# A minibinder against a peptidase C51 domain

An aspartate lies among the largely nonpolar side chains of this site, offering a negative charge beside a greasy surface. The target is a peptidase C51 domain-containing protein from Alphaproteobacteria, and the binder is a three-helix protein of 63 residues. All structures and outcomes here are computed predictions, which real binding may not follow.

Target sequence: MPAQARFWQCAPFAREVSGIQIFGNAGTWWDQAAGRYDRGHEPEIGSVLVFRPHGKMRIGHVAMVSQIVDARHVKLTHANWSRRGGVETDVEAVDVSEAGDWSKVKVWYASQQGLGLTSYPTFGFIYAVPGAPALPAIDISPAPAPVILADAGAAMTALRR

Starting binder: QISEEENERELREIYEKFIAEAEKAGGLAVAARLKELLEKHEKPSDSIGELFQIRARMRRANQ

Folding the sequences together gives this model.
């Protein structure tokens, strides 16, 4: 097994943790996903946010959504952002687009110890194929969380879908 | 630039936190699988894909 942990690049890392099997520079992932993976403009846990090549981000960037906080806030898990080759998990990203469509985001940055000042343009999210064979069959039933009644849960789901 | 050793240490901490999260959620099979992955592989990064894919599945189930 190649020991690539010292210098994770964003694309190999995103591929490994999301199971989305797209290769090449991060900025090309959006076009490559067409006809292979669903794409959209709303975050989903496990989806990959694709950043457009822009300014000093010459090849774009990809980051996996690891948690959804609310309509404009998620946590990302990705590599090669704050520290070259490093991994950051569950760091904040905020939709700062006027339309609320995630077309512009701000991302947590370690040297700022908080949300960075730069707004980054994005293409959107690439979704993993449901039932991808990357995981063994494991009972993942959570502890009983407060059960949200069907009407409230349906409303939340409809907003995402 | 992060060193390989620092990166592996940070990943091990993430493993341990998710194992604890799974245990608190009653996901004993998930916790057992994660412990197995951590013990089976020389470095946490060797199983990073399975770790985060399991974590994503569990978090989606908790939505």
């Amino acid at each position: 097994m190649p020991a690539q942990a010292r210098f994770w690049q964003c694309a190999p890392f995103a591929r490994e943790v999301s199971g989305i099997q797209i290769f090449g520079n991060a900025g090309t992932w959006w076009d490559q996903a067409a006809g292979r993976y669903d794409r959209g403009h709303e975050p989903e846990i496990g989806s990959v946010l694709v950043f457009r090549p822009h300014g000093k981000m010459r090849i774009g960037h990809v980051a996996m959504v690891s948690q959804i906080v609310d309509a404009r806030h998620v946590k990302l898990t990705h590599a090669n952002w704050s520290r070259r080759g490093g991994v950051e998990t569950d760091v904040e990203a905020v939709d700062v687009s006027e339309a609320g469509d995630w077309s512009k985001v701000k991302v947590w940055y370690a040297s700022q110890q908080g949300l960075g000042l730069t707004s980054y343009p994005t293409f959107g999210f690439i979704y993993a194929v449901p039932g991808a064979p990357a995981l063994p069959a494991i009972d993942i039933s959570p502890a009983p969380a407060p059960v949200i009644l069907a009407d409230a849960g349906a409303a939340m789901t409809a907003l995402r879908r | 630039q992060i060193s390989e050793e620092e990166n592996e240490r940070e990943l091990r901490e993430i493993y341990e936190k998710f194992i604890a999260e799974a245990e608190k959620a009653g996901g004993l099979a998930v916790a057992a699988r994660l412990k197995e992955l951590l013990e089976k592989h020389e470095k946490p990064s060797d199983s990073i894909g399975e770790l985060f894919q399991i974590r994503a599945r569990m978090r989606r189930a908790n939505q």

At the start, the binder's third helix sets Ile48 and Phe52 against nonpolar target residues, while its Arg55 and Arg59 pair with the aspartate, Asp90. The first helix reaches target Arg83 and Val87, and the second meets the loop bearing Ile138 and Ile140. Each variant makes its swaps in the incumbent, the best binder so far, and is compared with it.

## L11K and F52D

L11K with F52D scores far below the starting design, and no reliable pose emerges. Binder Leu11 had rested on target Val87, and Phe52 on Val17, Met64, Thr77 and Thr89. Burying charges in these places is probably costly, though either swap could be responsible.

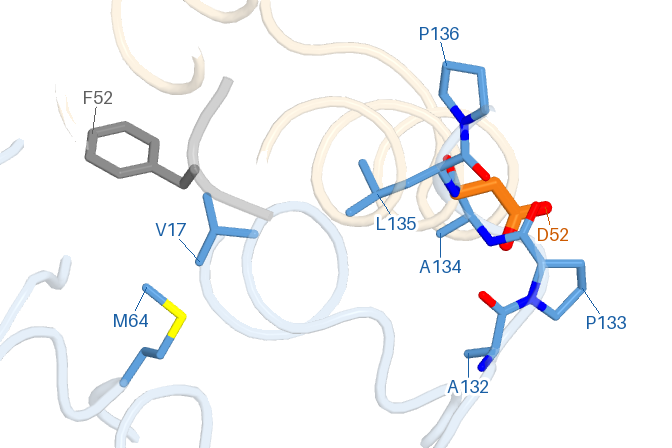
F52D laid onto the earlier pose near Val17 and Met64, with the old side chain gray, the new one orange and target residues blue. Each close-up shows one of several predicted models, with close polar atoms joined by dashes; a bond that most other predictions lack is treated as absent in the text.

## V30I and R59S

The V30I and R59S variant is inferior by the score. Ile30 keeps target Ile140 and adds Ser141. Ser59 still touches target Ile45 but lacks the arginine's salt bridge to Asp90 and hydrogen bond to the Ser66 backbone. That loss is the likelier cause, even though binder Lys17 now pairs with Asp90.

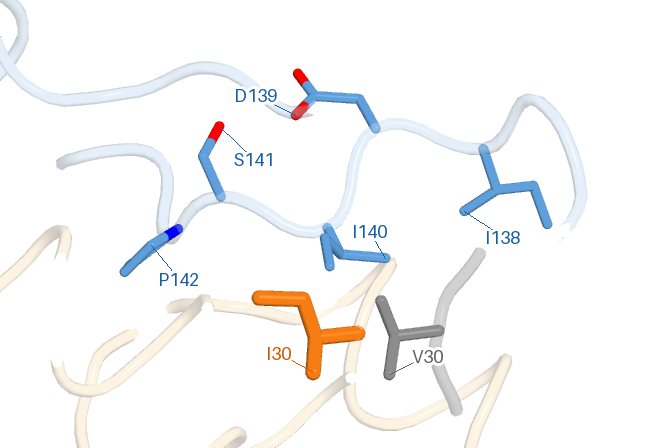
V30I beside target Ile140 and Ser141.

## Q53N and N62E

Together, Q53N and N62E are predicted to destabilize the complex severely, leaving its arrangement uncertain. Gln53 had hydrogen-bonded to the backbone of target Glu16, which a shorter amide may not reach. Glu62 brings charge to a position that lay against target Pro142.

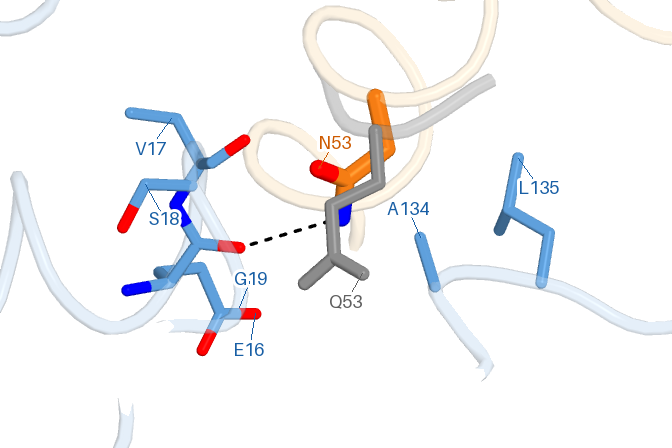
Q53N near target Glu16, Val17 and Leu135.

## G49D and R57V

G49D plus R57V is expected to reduce affinity sharply, and the model finds no convincing pose. Gly49 had grazed target Glu16 and Val17, so an aspartate may be crowded and repelled there. Valine may be too short to replace Arg57 along target Leu135 and Ile140.

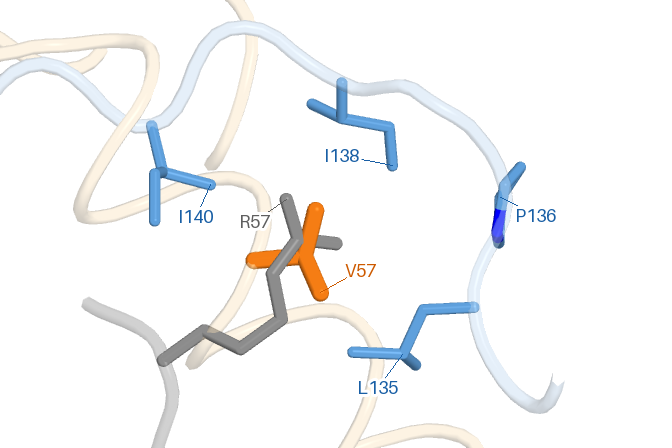
R57V laid onto the earlier pose near target Leu135 and Ile140.

## I14F and M58W

With I14F and M58W, the variant scores above the incumbent and replaces it. Phe14 meets target Thr89, as isoleucine did, while Trp58 lies against Ile140, which methionine only brushed. Broader aromatic faces plausibly cover more surface, but the credit cannot be divided. Binder Arg59 also gains target Gln67, while binder Glu6 loses its salt bridge to Arg83.

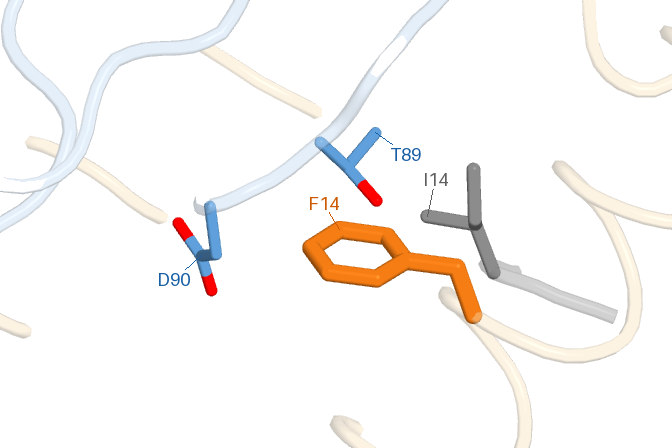
I14F beside target Thr89 and Asp90.

## Q1E and I48P

Q1E with I48P falls below the new incumbent in score. Glu1 gives up glutamine's contact with target Phe7 and only skims Arg84. Pro48 keeps target Trp8 and Phe13 and adds Glu16 and Val17, yet binder Glu10 and Arg59 lose their salt bridges. Proline's constrained backbone may reseat the third helix.

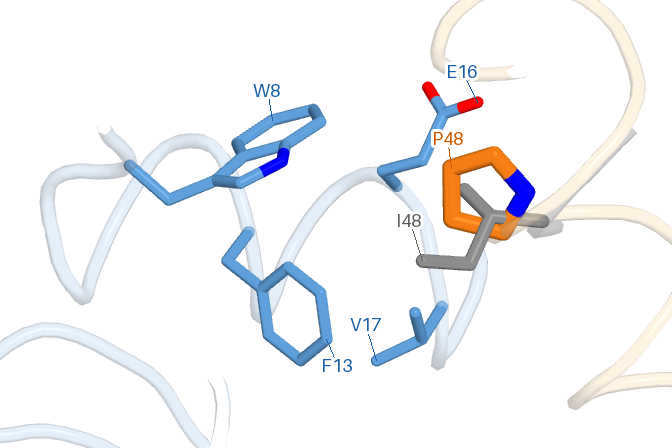
I48P among target Trp8, Phe13, Glu16 and Val17.

## N7Q and R55A

N7Q and R55A are far superior by the score, and both are carried forward. Asn7 had hydrogen-bonded to the backbone of target Gly85 and Val87. The longer Gln7 keeps the Val87 bond and also nestles against that residue. Ala55 abandons target Asp90, but binder Lys17 takes up the pairing. Better fit at position 7 or less crowding of positive charge could explain the gain.

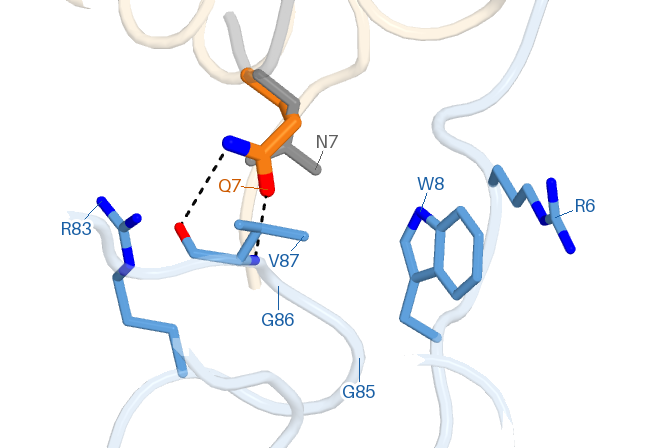
N7Q near target Gly85, Gly86 and Val87.

## Q1E and K43N

Combining Q1E and K43N is predicted to destabilize the complex. Neither original residue holds a lasting contact, and the replacements merely graze the target, Glu1 at Arg84 and Asn43 at Ala3 and Arg6. Binder Arg33 and Ile54 slip from target Pro136 and Ile138, respectively, but the contacts give no clear cause.

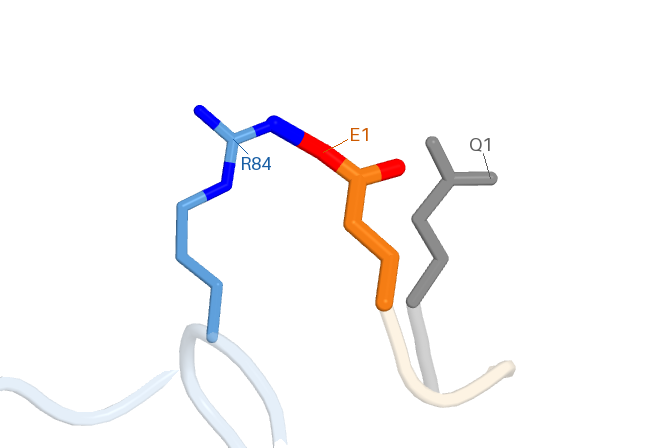
Q1E near target Arg84.

## Q7M and A56F

The Q7M and A56F variant scores far below the incumbent. Methionine has no amide to bond with target Val87 and turns to Arg6. Phe56 presses on target Met64 and Ser66, where alanine had only skimmed Ile45 and Gly46. The pose shifts and binder Lys17 loses Asp90, perhaps through the missing hydrogen bond, the bulky ring or both.

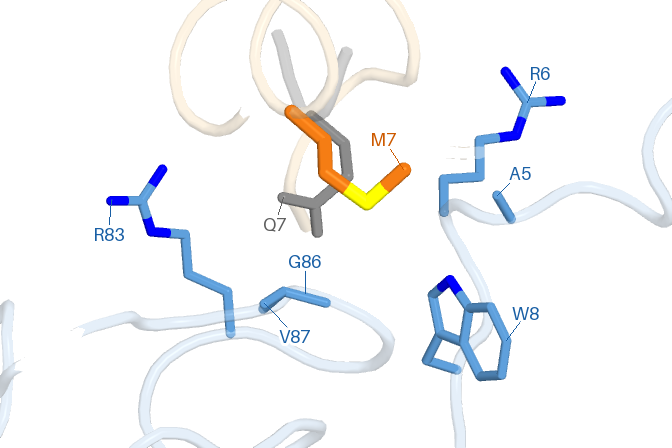
Q7M near target Arg6 and Val87.

## Q1E and A56I

Q1E with A56I leaves the score essentially unchanged. Glu1 just reaches target Arg84, while Ile56 fills in against Ile45, Gly46 and Met64. Losses elsewhere, including binder Val30's contact with target Ile138, may offset the added packing.

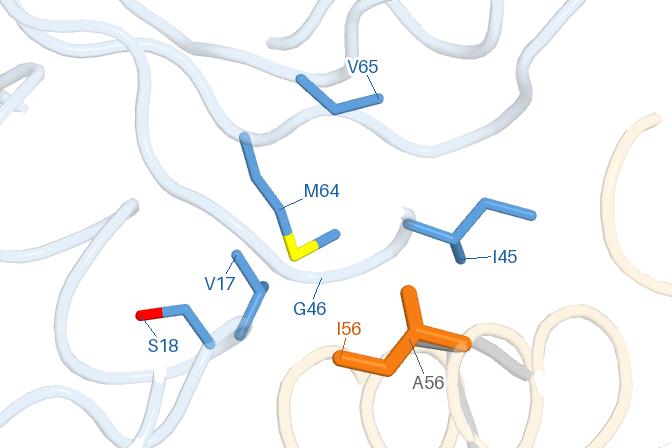
A56I against target Ile45, Gly46 and Met64.

## Q1E and L28K

Pairing Q1E with L28K is expected to make little difference to affinity. Neither position engages the target steadily, before or after, which may explain the tolerance. Some contacts with target Pro136 and Ile138 fade without evident cost.

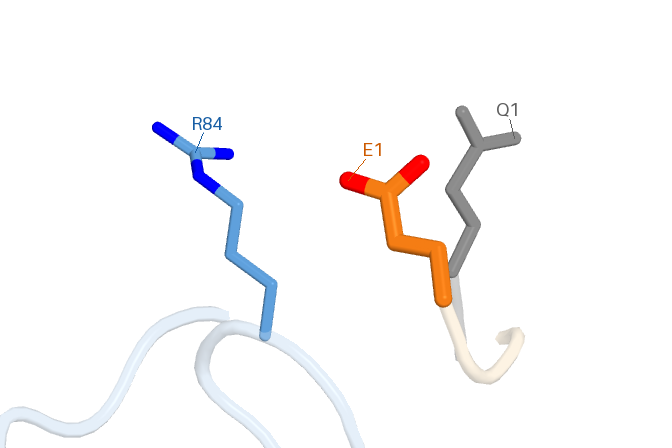
Q1E with target Arg84.

## K17A and A56I

K17A and A56I score level with the incumbent. Ala17 forfeits the salt bridge to target Asp90, and Ile56 again meets Ile45, Gly46 and Met64. The lysine thus appears dispensable here, perhaps because binder Arg59 still pairs with Asp90.

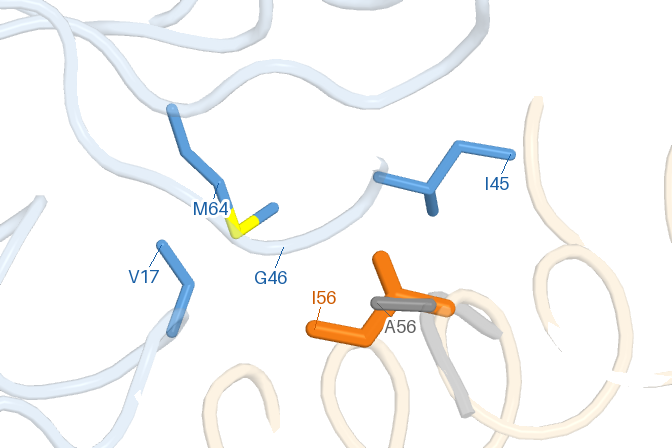
A56I near target Val17, Ile45, Gly46 and Met64.

## E42K and A56I

E42K with A56I is neither superior nor inferior by the score. The charge reversal falls in a binder loop with no lasting target contact. Ile56 again gains target Ile45, Gly46 and Met64, so this space seems to accept isoleucine without rewarding it.

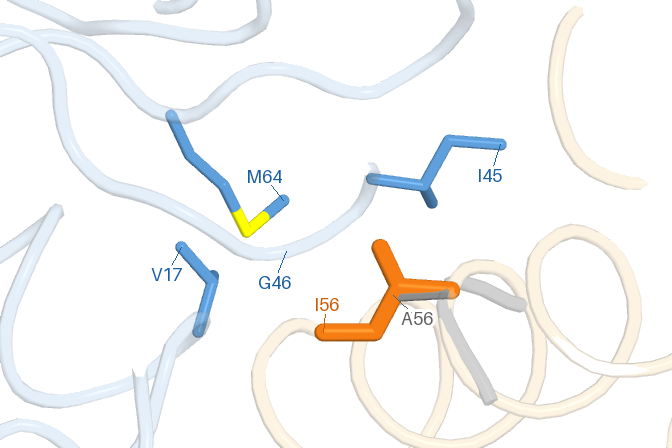
A56I beside target Ile45, Gly46 and Met64.

## Q7H and I54M

A large drop in affinity is expected from Q7H and I54M, which yield no dependable pose. A rigid histidine ring may miss the bond Gln7 made to the target Val87 backbone. Flexible methionine may fit target Leu135 and Ile138 less snugly than Ile54 did.

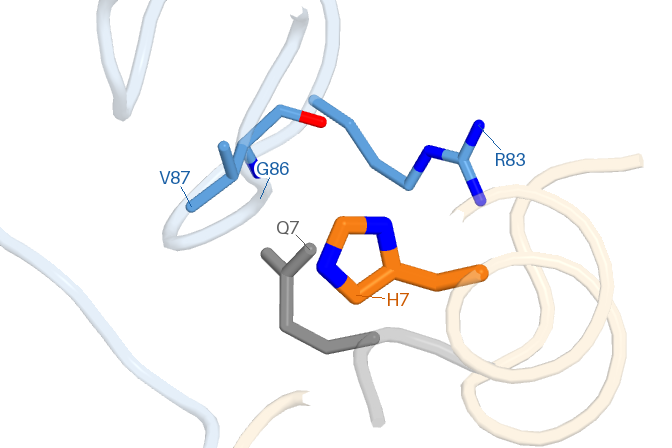
Q7H near target Arg83, Gly86 and Val87.

## A56L and R59A

A56L and R59A are predicted to destabilize the complex greatly, with no settled pose. Alanine cannot reproduce Arg59's contacts with target Ile45, Ser66, Gln67 and Asp90. Since the serine variant also scored lower, losing the arginine is the leading suspect, although leucine may fit poorly where Ala56 skimmed target Ile45 and Gly46.

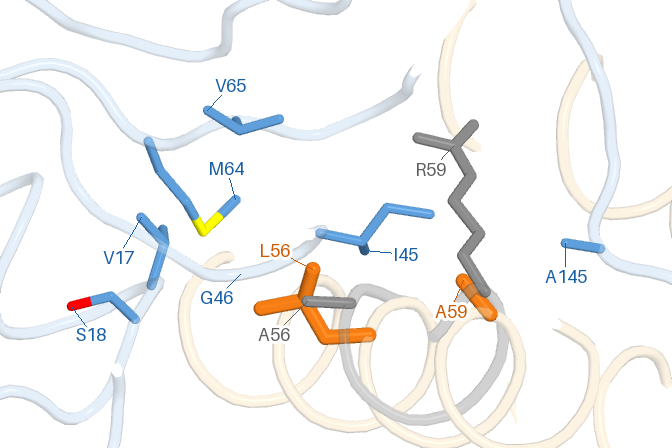
R59A and A56L near target Ile45, Gly46 and Met64.

## A25P and R57K

The score hardly moves with A25P and R57K. Pro25 drops a faint contact with target Pro142, and Lys57 touches Leu135 more lightly than arginine did. Position 57 therefore does not seem to need arginine specifically, at least when length and charge are similar.

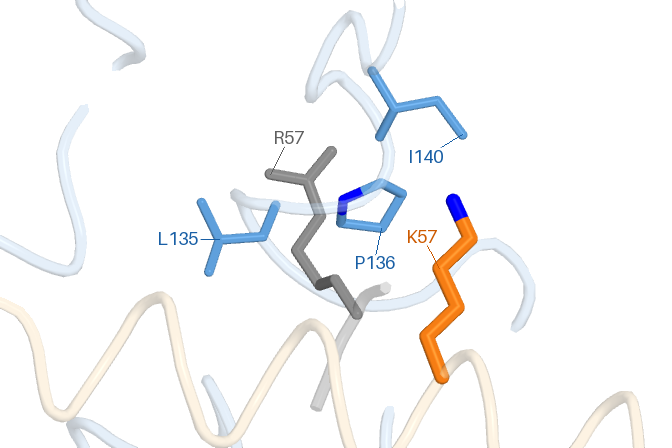
R57K near target Leu135, Pro136 and Ile140.

## K24F and I48F

K24F with I48F is far inferior by the score. Phe24 only brushes target Arg161, where lysine had no stable partner. Phe48 keeps target Trp8, Phe13 and Glu16 but trades Val87 for Val17, and binder Lys17 loses Asp90. The ring may fit less well than isoleucine, though a largely exposed Phe24 could also contribute.

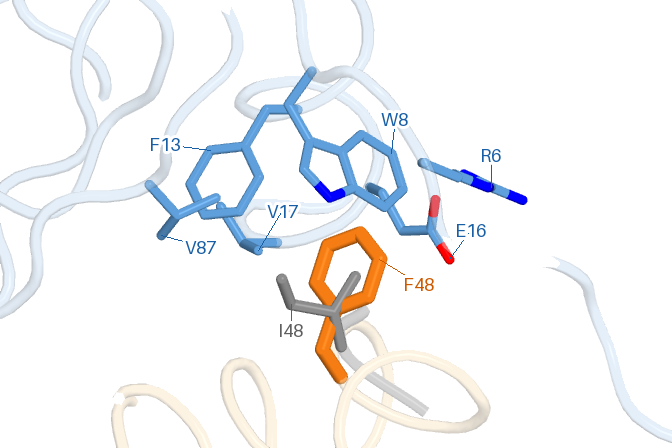
I48F among target Trp8, Phe13, Val17 and Val87.

## I2A and A29K

I2A and A29K score below the incumbent. Ala2 loses light contacts with target Ala5, Arg83 and Gly86. Lys29 adds a salt bridge to target Asp139, which alanine simply touched, but binder Lys17, Val30 and Arg33 each shed a contact. A bridge probably exposed to water may not repay these losses.

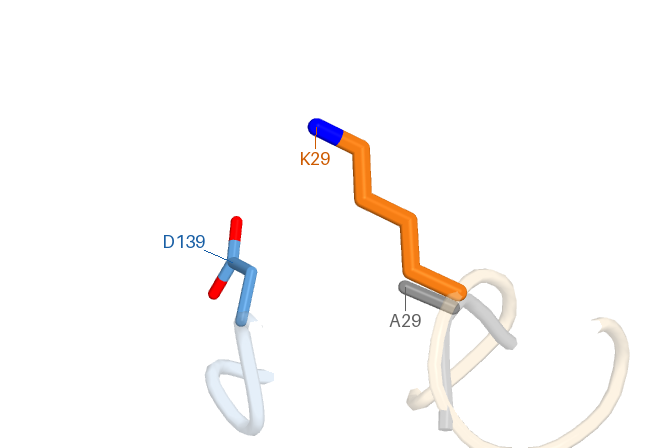
A29K beside target Asp139.

## What the target asks of a binder

The best design carries N7Q, I14F, R55A and M58W. It scores far above the start, and its interface is predicted with confidence.

Final binder: QISEEEQERELREFYEKFIAEAEKAGGLAVAARLKELLEKHEKPSDSIGELFQIAARWRRANQ

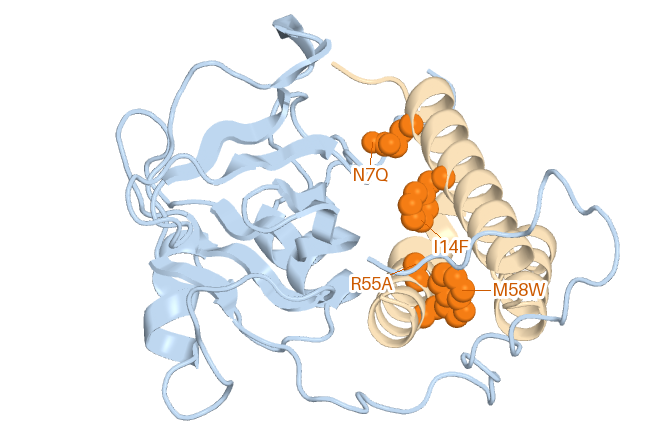
The final complex, with the target pale blue, the binder pale orange and side chains that differ from the start as orange spheres.

The predictions favor a nonpolar face on the binder's third helix: Ile48 against target Trp8 and Phe13, Phe52 against Val17, Thr77 and Thr89, and Ile54 against Leu135 and Ile138. They also favor aromatic residues at binder positions 14 and 58, with Phe14 finally resting on target Asp90 and Trp58 both covering Ile140 and bonding to its backbone.

The preferred polar residues are those long enough to pack as well as bond: binder Gln7 at target Val87, Gln53 at the Glu16 backbone, and Arg59 at Ser66 and Asp90. Additional positive partners for Asp90 appear optional, and alanine suffices at binder positions 55 and 56.

The modelled results discourage charge at binder positions 11, 49 and 52, proline or phenylalanine at 48, and shortening Arg59. Because swaps came in pairs, each of these preferences remains an inference.